Biochemist: The target is tRNA(adenine(34)) deaminase from Pseudomonadota: MSDLDFIKTTIELARDNVVRGGQPFGALLVRDGVVLADGVNESDIDHDCTAHAEIQAIRNAGKLHKTSSFAGSTMYASGKPCAMCMAAMIQAGVSKLVYCADDDVGEVFGWSTEYLYQRLQRDFGSQGIETTHLPLDEKTQIFEQYQAKFGKGSNEQMKG

The starting design is a 64-residue minibinder: QNFFERKATPEERPRFAVALARAARRNGLPAELMQVKPDEVEGKTGAELRELFIKLFNKAKAAQ

Here is the predicted structure of the unmutated complex.
Amino acid sequence: MSDLDFIKTTIELARDNVVRGGQPFGALLVRDGVVLADGVNESDIDHDCTAHAEIQAIRNAGKLHKTSSFAGSTMYASGKPCAMCMAAMIQAGVSKLVYCADDDVGEVFGWSTEYLYQRLQRDFGSQGIETTHLPLDEKTQIFEQYQAKFGKGSNEQMKG
Amino acid sequence: QNFFERKATPEERPRFAVALARAARRNGLPAELMQVKPDEVEGKTGAELRELFIKLFNKAKAAQ
Repeated sequence: MSDLDFIKTTIELARDNVVRGGQPFGALLVRDGVVLADGVNESDIDHDCTAHAEIQAIRNAGKLHKTSSFAGSTMYASGKPCAMCMAAMIQAGVSKLVYCADDDVGEVFGWSTEYLYQRLQRDFGSQGIETTHLPLDEKTQIFEQYQAKFGKGSNEQMKG
Repeated sequence: QNFFERKATPEERPRFAVALARAARRNGLPAELMQVKPDEVEGKTGAELRELFIKLFNKAKAAQ
């Protein structure tokens, strides 16, 4: 099975998803030629703004394979992943992305990824979300509790 | 020829793997028993894939 075969499958998943009332997006998470899981955009069906195809594939794979790390995997996506989905792929340790429809196609039909990518280039406090830092004296205790039980934390990307 | 008598197309092979993964998730089955490598599905007819699905599903159910 080739990259082309997997991409064509994501298009068929997206088409099926439209038939059942979902948005036109499908994804496959694959490692060593094995499909770990699929995902389709269920945002309108589930009323969940995070239920993008790529995130759904990561969630479904995590539940099925009982892991949150997918080092060496490839994400196949029918459309260009938005910034939220890109961040999820980075956190999951996804190593490769293959996608089909770019923003030039999606924008004709009212879909674009550009907004979120541009917004996230701003500094942390300049995201357009009213943000307050309120450092309580207790802020350290939750990290101390974790460290006493499990050791020091690590970045999700360093899990392997 | 109909799906059952012909060899699966290149696009139908990943679709079969999706069906296995979905079935495993829906039924709480062991993931490693509901997976196929590319060479396990290559050259198979729709009938052979259906038989393979049933075989893997029953084995995974028995292992539950």

Where does it sit?

Structural biologist: The structures are modelled and every binding effect is a prediction drawn from them, with nothing measured. The binder's first helix lies across the target's N-terminal region, including M1, F6 and T9, and a strand carrying V35 and D38. Its far end and the following loop reach another target helix around L64.

Biochemist: Is the binder variant R15->M affinity-enhancing, affinity-reducing or neutral?

Structural biologist: Affinity-enhancing, by prediction. Binder R15, in the first helix, forms a salt bridge with target D16. Methionine gives that up and rests against target L13, which suggests that covering this hydrophobic side chain is worth more than the charge pair. This variant becomes the working design, on which further mutations are made.

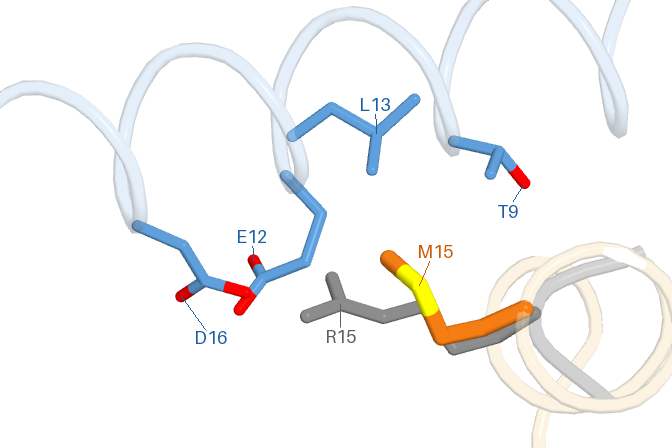
R15->M, with the old side chain gray, the new one orange, and target T9, E12, L13 and D16 blue. Each close-up shows one of several predicted models, with close polar atoms joined by dashes; the description keeps to bonds found in a majority of the models.

Biochemist: Where does V18->L stand relative to the working design?

Structural biologist: Far behind in predicted binding. Binder V18, one helical turn along, sits against target D38, and with leucine the binder has no reliable placement. The longer side chain may not fit between helix and strand, so valine stays.

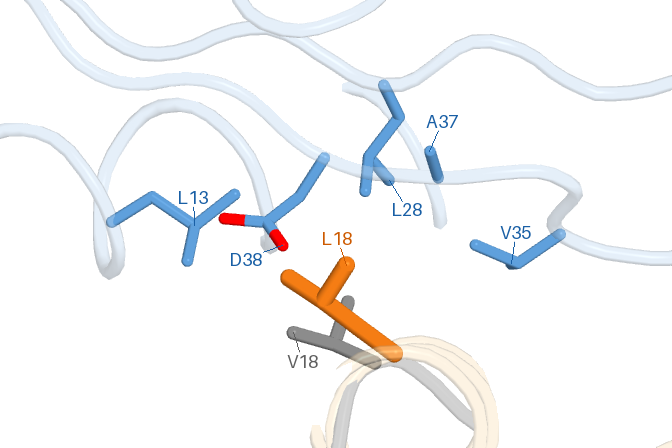
V18->L laid onto the earlier pose, near target L13, L28, V35 and D38.

Biochemist: Does L29->I make the binder stick better?

Structural biologist: No, predicted binding is much worse. Binder L29, in a loop, only grazes target L64, yet isoleucine leaves the docking uncertain. Such a slight contact doesn't explain so large a loss.

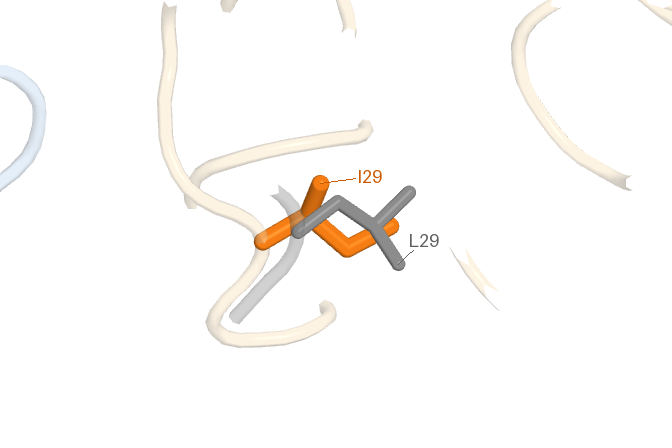
L29->I in the binder, with no target residue close enough to show.

Biochemist: Does R22->P improve affinity?

Structural biologist: No, computed affinity drops sharply. Binder R22 forms a salt bridge from the first helix to target D38, and the variant gives no convincing complex. Proline removes the charge and tends to break helices; either could contribute.

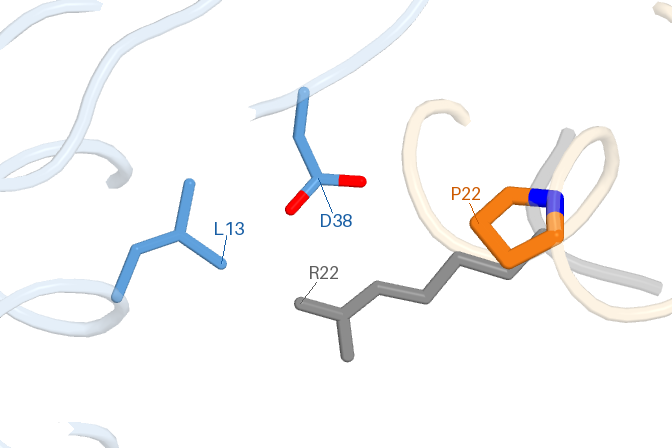
R22->P overlaid on the earlier pose, with target L13 and D38.

Biochemist: Is binding increased, decreased or unchanged with A24->Q?

Structural biologist: Greatly decreased in the model. Binder A24, late in the first helix, puts its methyl group against target L64. With glutamine no clear binding arrangement emerges, perhaps because a long polar side chain suits this close, nonpolar contact poorly.

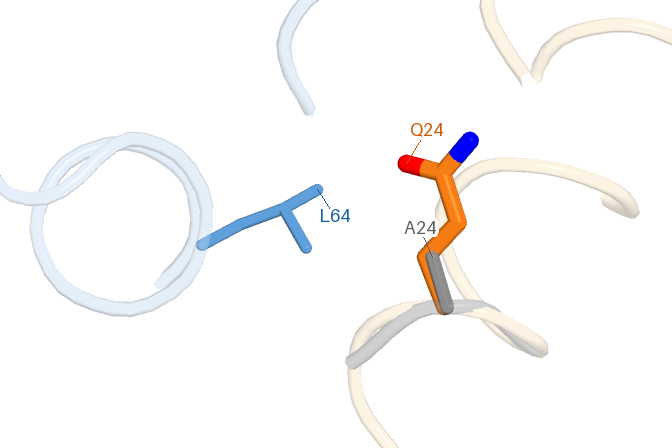
A24->Q beside target L64.

Biochemist: What's the binding outcome of V18->Y?

Structural biologist: A large predicted reduction. Where valine fits against target D38, tyrosine leaves the binder without a dependable position. As with leucine, crowding is a plausible cause.

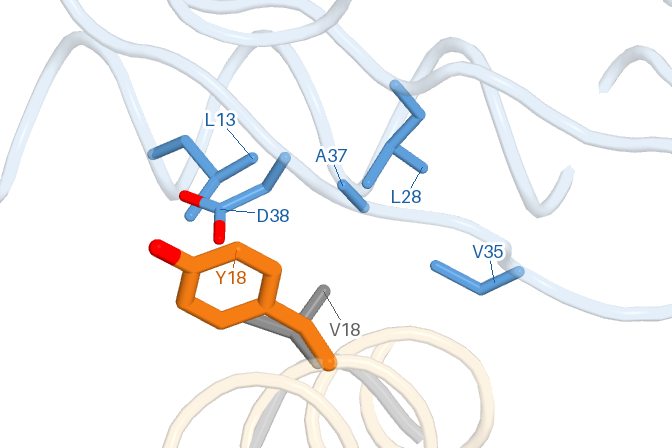
V18->Y superimposed on the earlier pose, near target L13, L28, V35 and D38.

Biochemist: Does A24->S enhance affinity, reduce it or leave it alone?

Structural biologist: It reduces predicted affinity, though less severely than glutamine. Serine only brushes target L64, where alanine makes a proper contact. Small size alone seems insufficient, and the hydroxyl is probably a poorer neighbour for leucine.

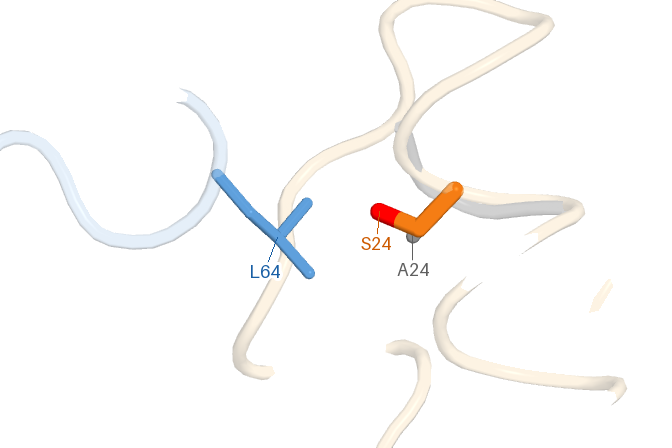
A24->S next to target L64.

Biochemist: How does E11->Q compare with the working design?

Structural biologist: About level in predicted binding. Binder E11, early in the first helix, lies against target K8 and makes a backbone hydrogen bond to target T9. Glutamine keeps the K8 contact without that bond, so neither the bond nor the charge appears essential. The working design keeps E11.

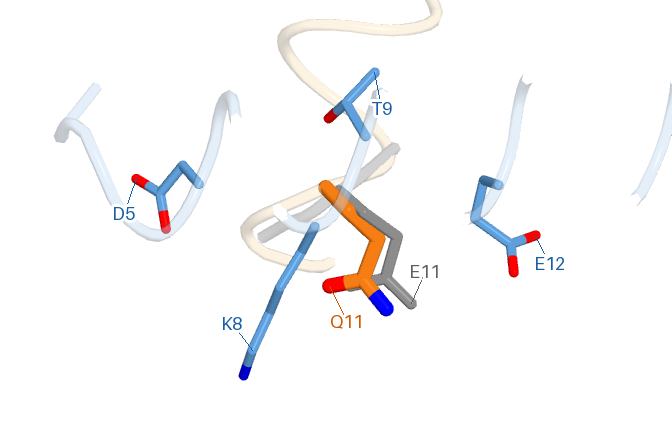
E11->Q with target D5, K8, T9 and E12.

Biochemist: Does Q35->E help the binder hold on?

Structural biologist: No, it is expected to bind worse. Binder Q35 touches target V34 from a loop, and glutamate makes the placement doubtful. The two side chains are nearly the same shape, so the likely cost is a charge beside a hydrophobic residue.

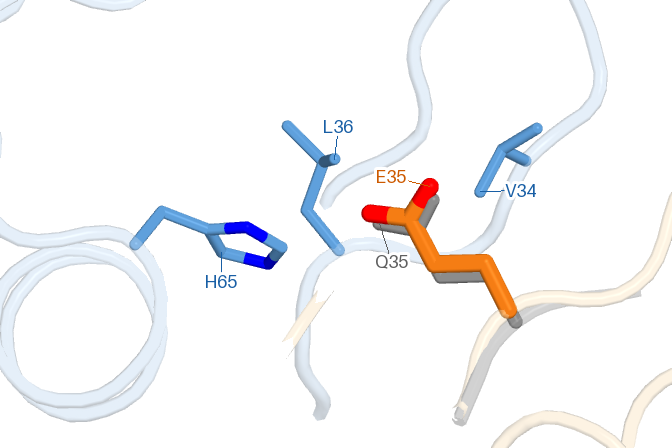
Q35->E near target V34, L36 and H65.

Biochemist: Is affinity any higher with E11->Y?

Structural biologist: No, modelled affinity is roughly steady. Tyrosine preserves both the contact with target K8 and the backbone hydrogen bond to target T9. The position seems tolerant of quite different side chains, but with no gain the mutation isn't kept.

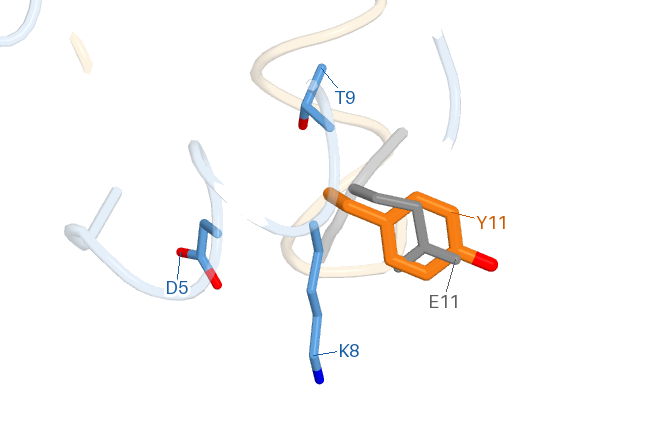
E11->Y alongside target D5, K8 and T9.

Biochemist: How would you classify the effect of R22->W on binding?

Structural biologist: Strongly decreased, by prediction. Tryptophan cannot reproduce arginine's salt bridge to target D38, and no trustworthy complex results. Since tryptophan is compatible with a helix, the lost charge pair is a possible cause shared with proline, though bulk may add to it.

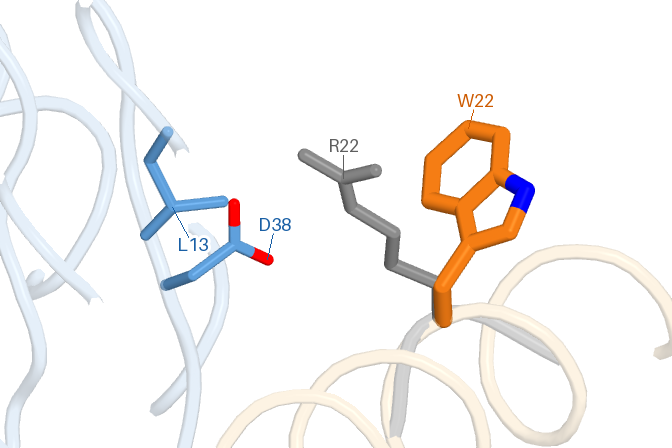
R22->W laid onto the earlier pose, beside target L13 and D38.

Biochemist: What happens to binding with A24->L?

Structural biologist: A steep computed reduction. Leucine might seem a natural partner for target L64, which alanine touches, but the binder no longer docks convincingly. Taken with glutamine and serine, this suggests the position needs to be both small and nonpolar.

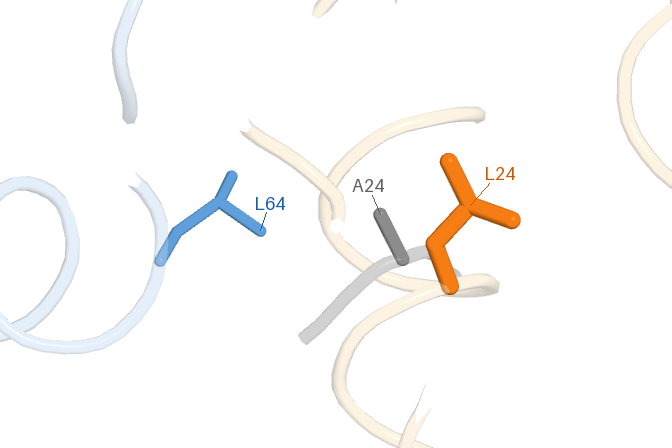
A24->L overlaid on the earlier pose, with target L64.

Biochemist: Is K44->M enhancing, reducing or neutral for affinity?

Structural biologist: Strongly enhancing in the prediction, and it joins R15->M in the working design. Neither lysine nor methionine at this binder loop position touches the target consistently. Elsewhere, binder K37 now rests on target G33 and V34, and binder D39 hydrogen-bonds to the backbone of target M1. Meanwhile binder P14, A24 and P38 lose their contacts with target D5, L64 and G33, respectively. The benefit looks indirect, perhaps through a resettled loop, but the contacts don't show how methionine brings it about.

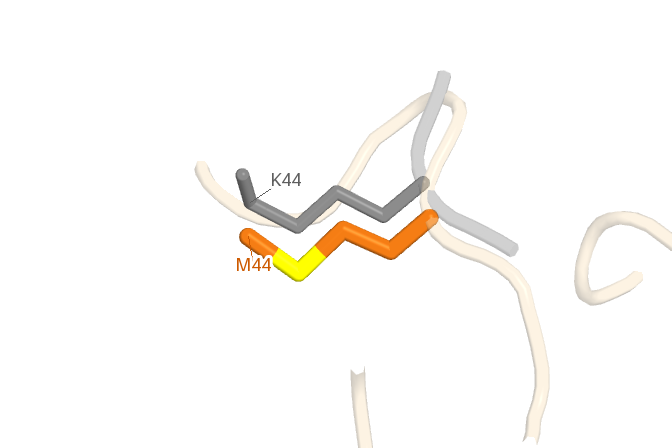
K44->M in the binder, with no target residue near enough to draw.

Biochemist: Where does V18->K fall against this working design?

Structural biologist: Far behind, as modelled. Valine's contact with target D38 gives way to an uncertain placement. Lysine could in principle pair with that aspartate, but target L13, L28 and V35 are also nearby, and a long charged chain probably fits badly among them.

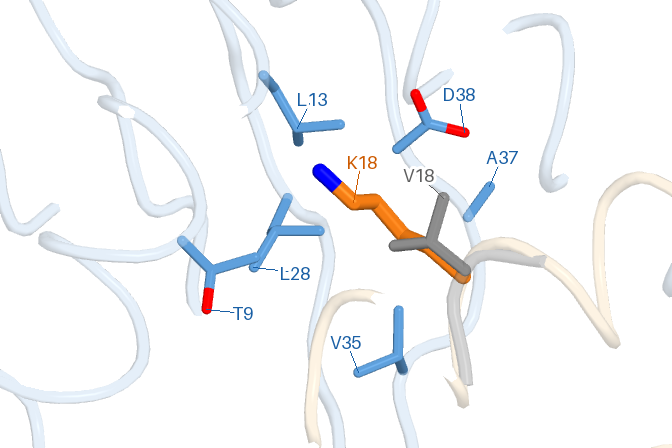
V18->K placed on the earlier pose, among target L13, L28, V35 and D38.

Biochemist: Does the binder stick better with D39->W?

Structural biologist: No, predicted binding is far worse. Binder D39 lies against target M1 and hydrogen-bonds to its backbone. Tryptophan makes no lasting target contact, and binder K37 also loses target G33. The small polar aspartate appears to help anchor this loop.

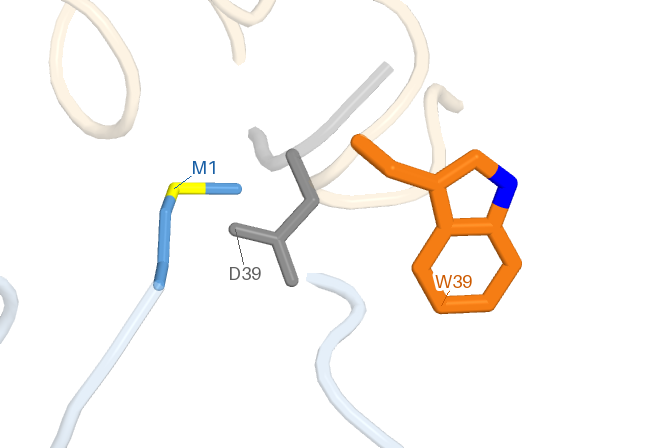
D39->W near target M1.

Biochemist: Does V18->N raise affinity?

Structural biologist: No, expected affinity falls a long way. The binder adopts a different pose, in which asparagine just skims target D16 and valine's contact with target D38 is gone. Asparagine is close to valine in size, so hydrophobicity or branching probably matters too.

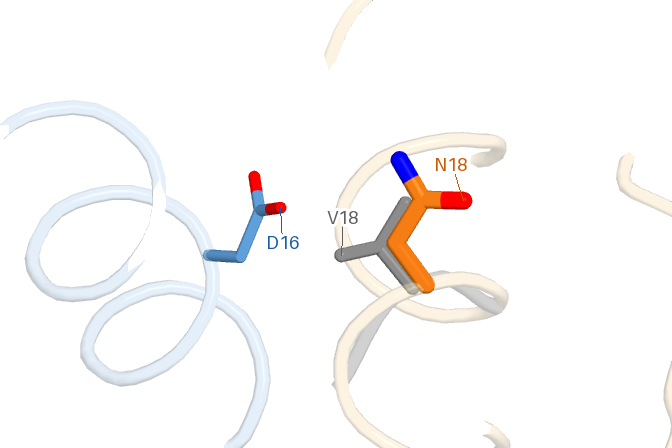
V18->N with the old binder laid onto the new pose, near target D16.

Biochemist: Does P14->I increase binding, decrease it or leave it unchanged?

Structural biologist: It increases predicted binding greatly and enters the working design. Binder P14, in the first helix, contacts target M1, F6 and T9; isoleucine keeps those and adds D5. Binder P10 also settles against target M1 and D5. Fuller packing plausibly outweighs the costs: binder E11 comes close to the like-charged target D5 and loses its backbone bond to target T9, and binder M15 loses a contact with target E12.

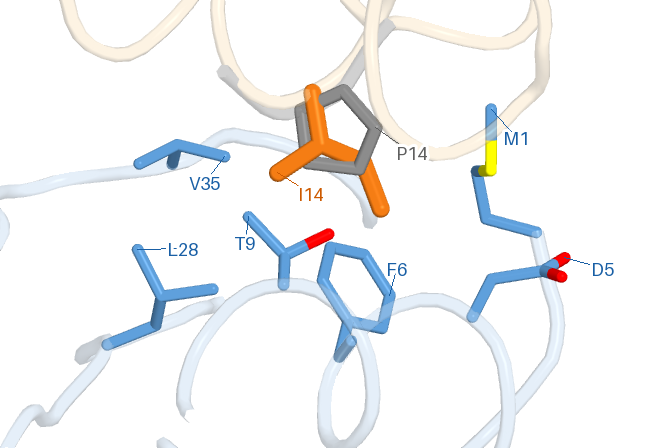
P14->I among target M1, D5, F6 and T9.

Biochemist: What's the outcome for binding with R22->Q?

Structural biologist: A predicted reduction, milder than those for proline and tryptophan. Glutamine still touches target D38 and hydrogen-bonds to it, but a neutral partner apparently replaces only part of what arginine's salt bridge provides.

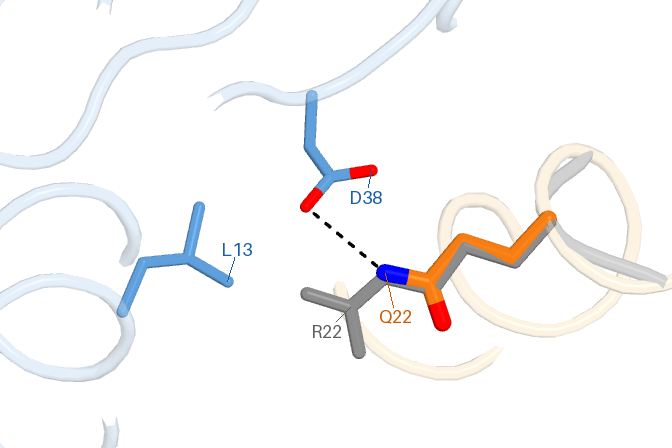
R22->Q with target L13 and D38.

Biochemist: How would you class I14->L for affinity?

Structural biologist: Strongly affinity-reducing in the model. Leucine touches the same target residues as isoleucine, M1, D5, F6 and T9, but binder P10 loses target D5 and binder M15 loses target T9. Moving the side chain's branch point may change how the helix seats, so isoleucine stays.

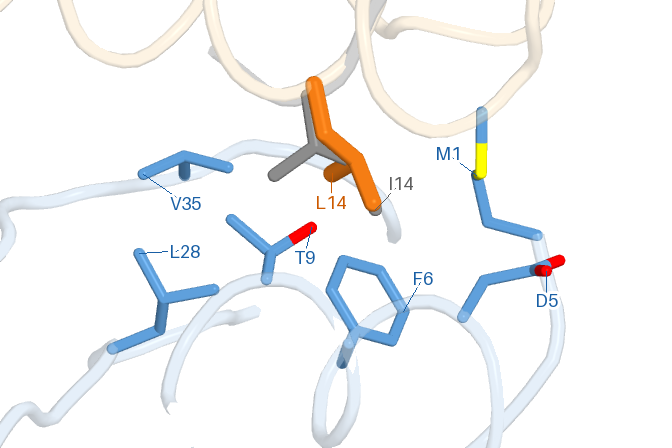
I14->L beside target M1, D5, F6 and T9.

Biochemist: Which design is best overall?

Structural biologist: The one carrying P14->I + R15->M + K44->M, which has a confidently modelled interface and is predicted to bind far better than the start: QNFFERKATPEERIMFAVALARAARRNGLPAELMQVKPDEVEGMTGAELRELFIKLFNKAKAAQ

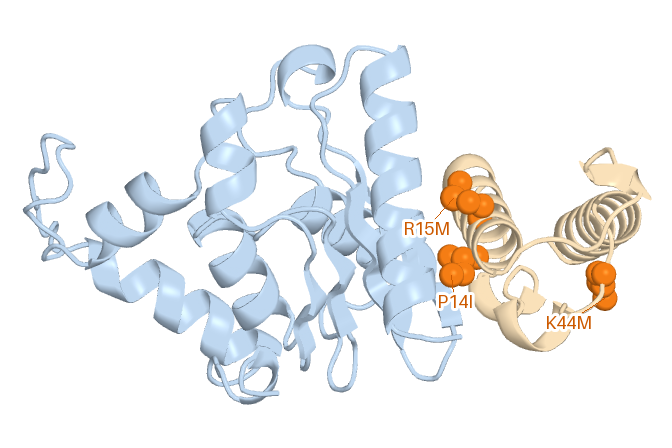
The final complex, with the target pale blue, the binder pale orange, and the side chains from P14->I + R15->M + K44->M as orange spheres.

Biochemist: What does this target want from a binder?

Structural biologist: The predictions favor a helix with closely fitted hydrophobic side chains: binder I14 against target M1, D5, F6 and T9, binder M15 against target T9 and L13, and a compact binder V18 against target D38. Beside these they favor a positive charge, binder R22, paired with that same aspartate.

In the binder's loop, they favor D39 bonding to the backbone of target M1 and a neutral Q35 on target V34, with binder K37 lying alongside. They also prefer binder M44, L29 and a small, nonpolar A24, although none makes a firm target contact in the final complex. Binder R25 and A31 cover the patch around target L64, but no variant tests them, and binder position 11 is permissive.

The changes to avoid in the binder, on these predictions, are larger or polar side chains at 18 and 24, loss of the charge at 22, an acid at 35 and a bulky aromatic at 39. Leucine and isoleucine shouldn't be treated as interchangeable either, since that swap costs a great deal of predicted binding at both 14 and 29.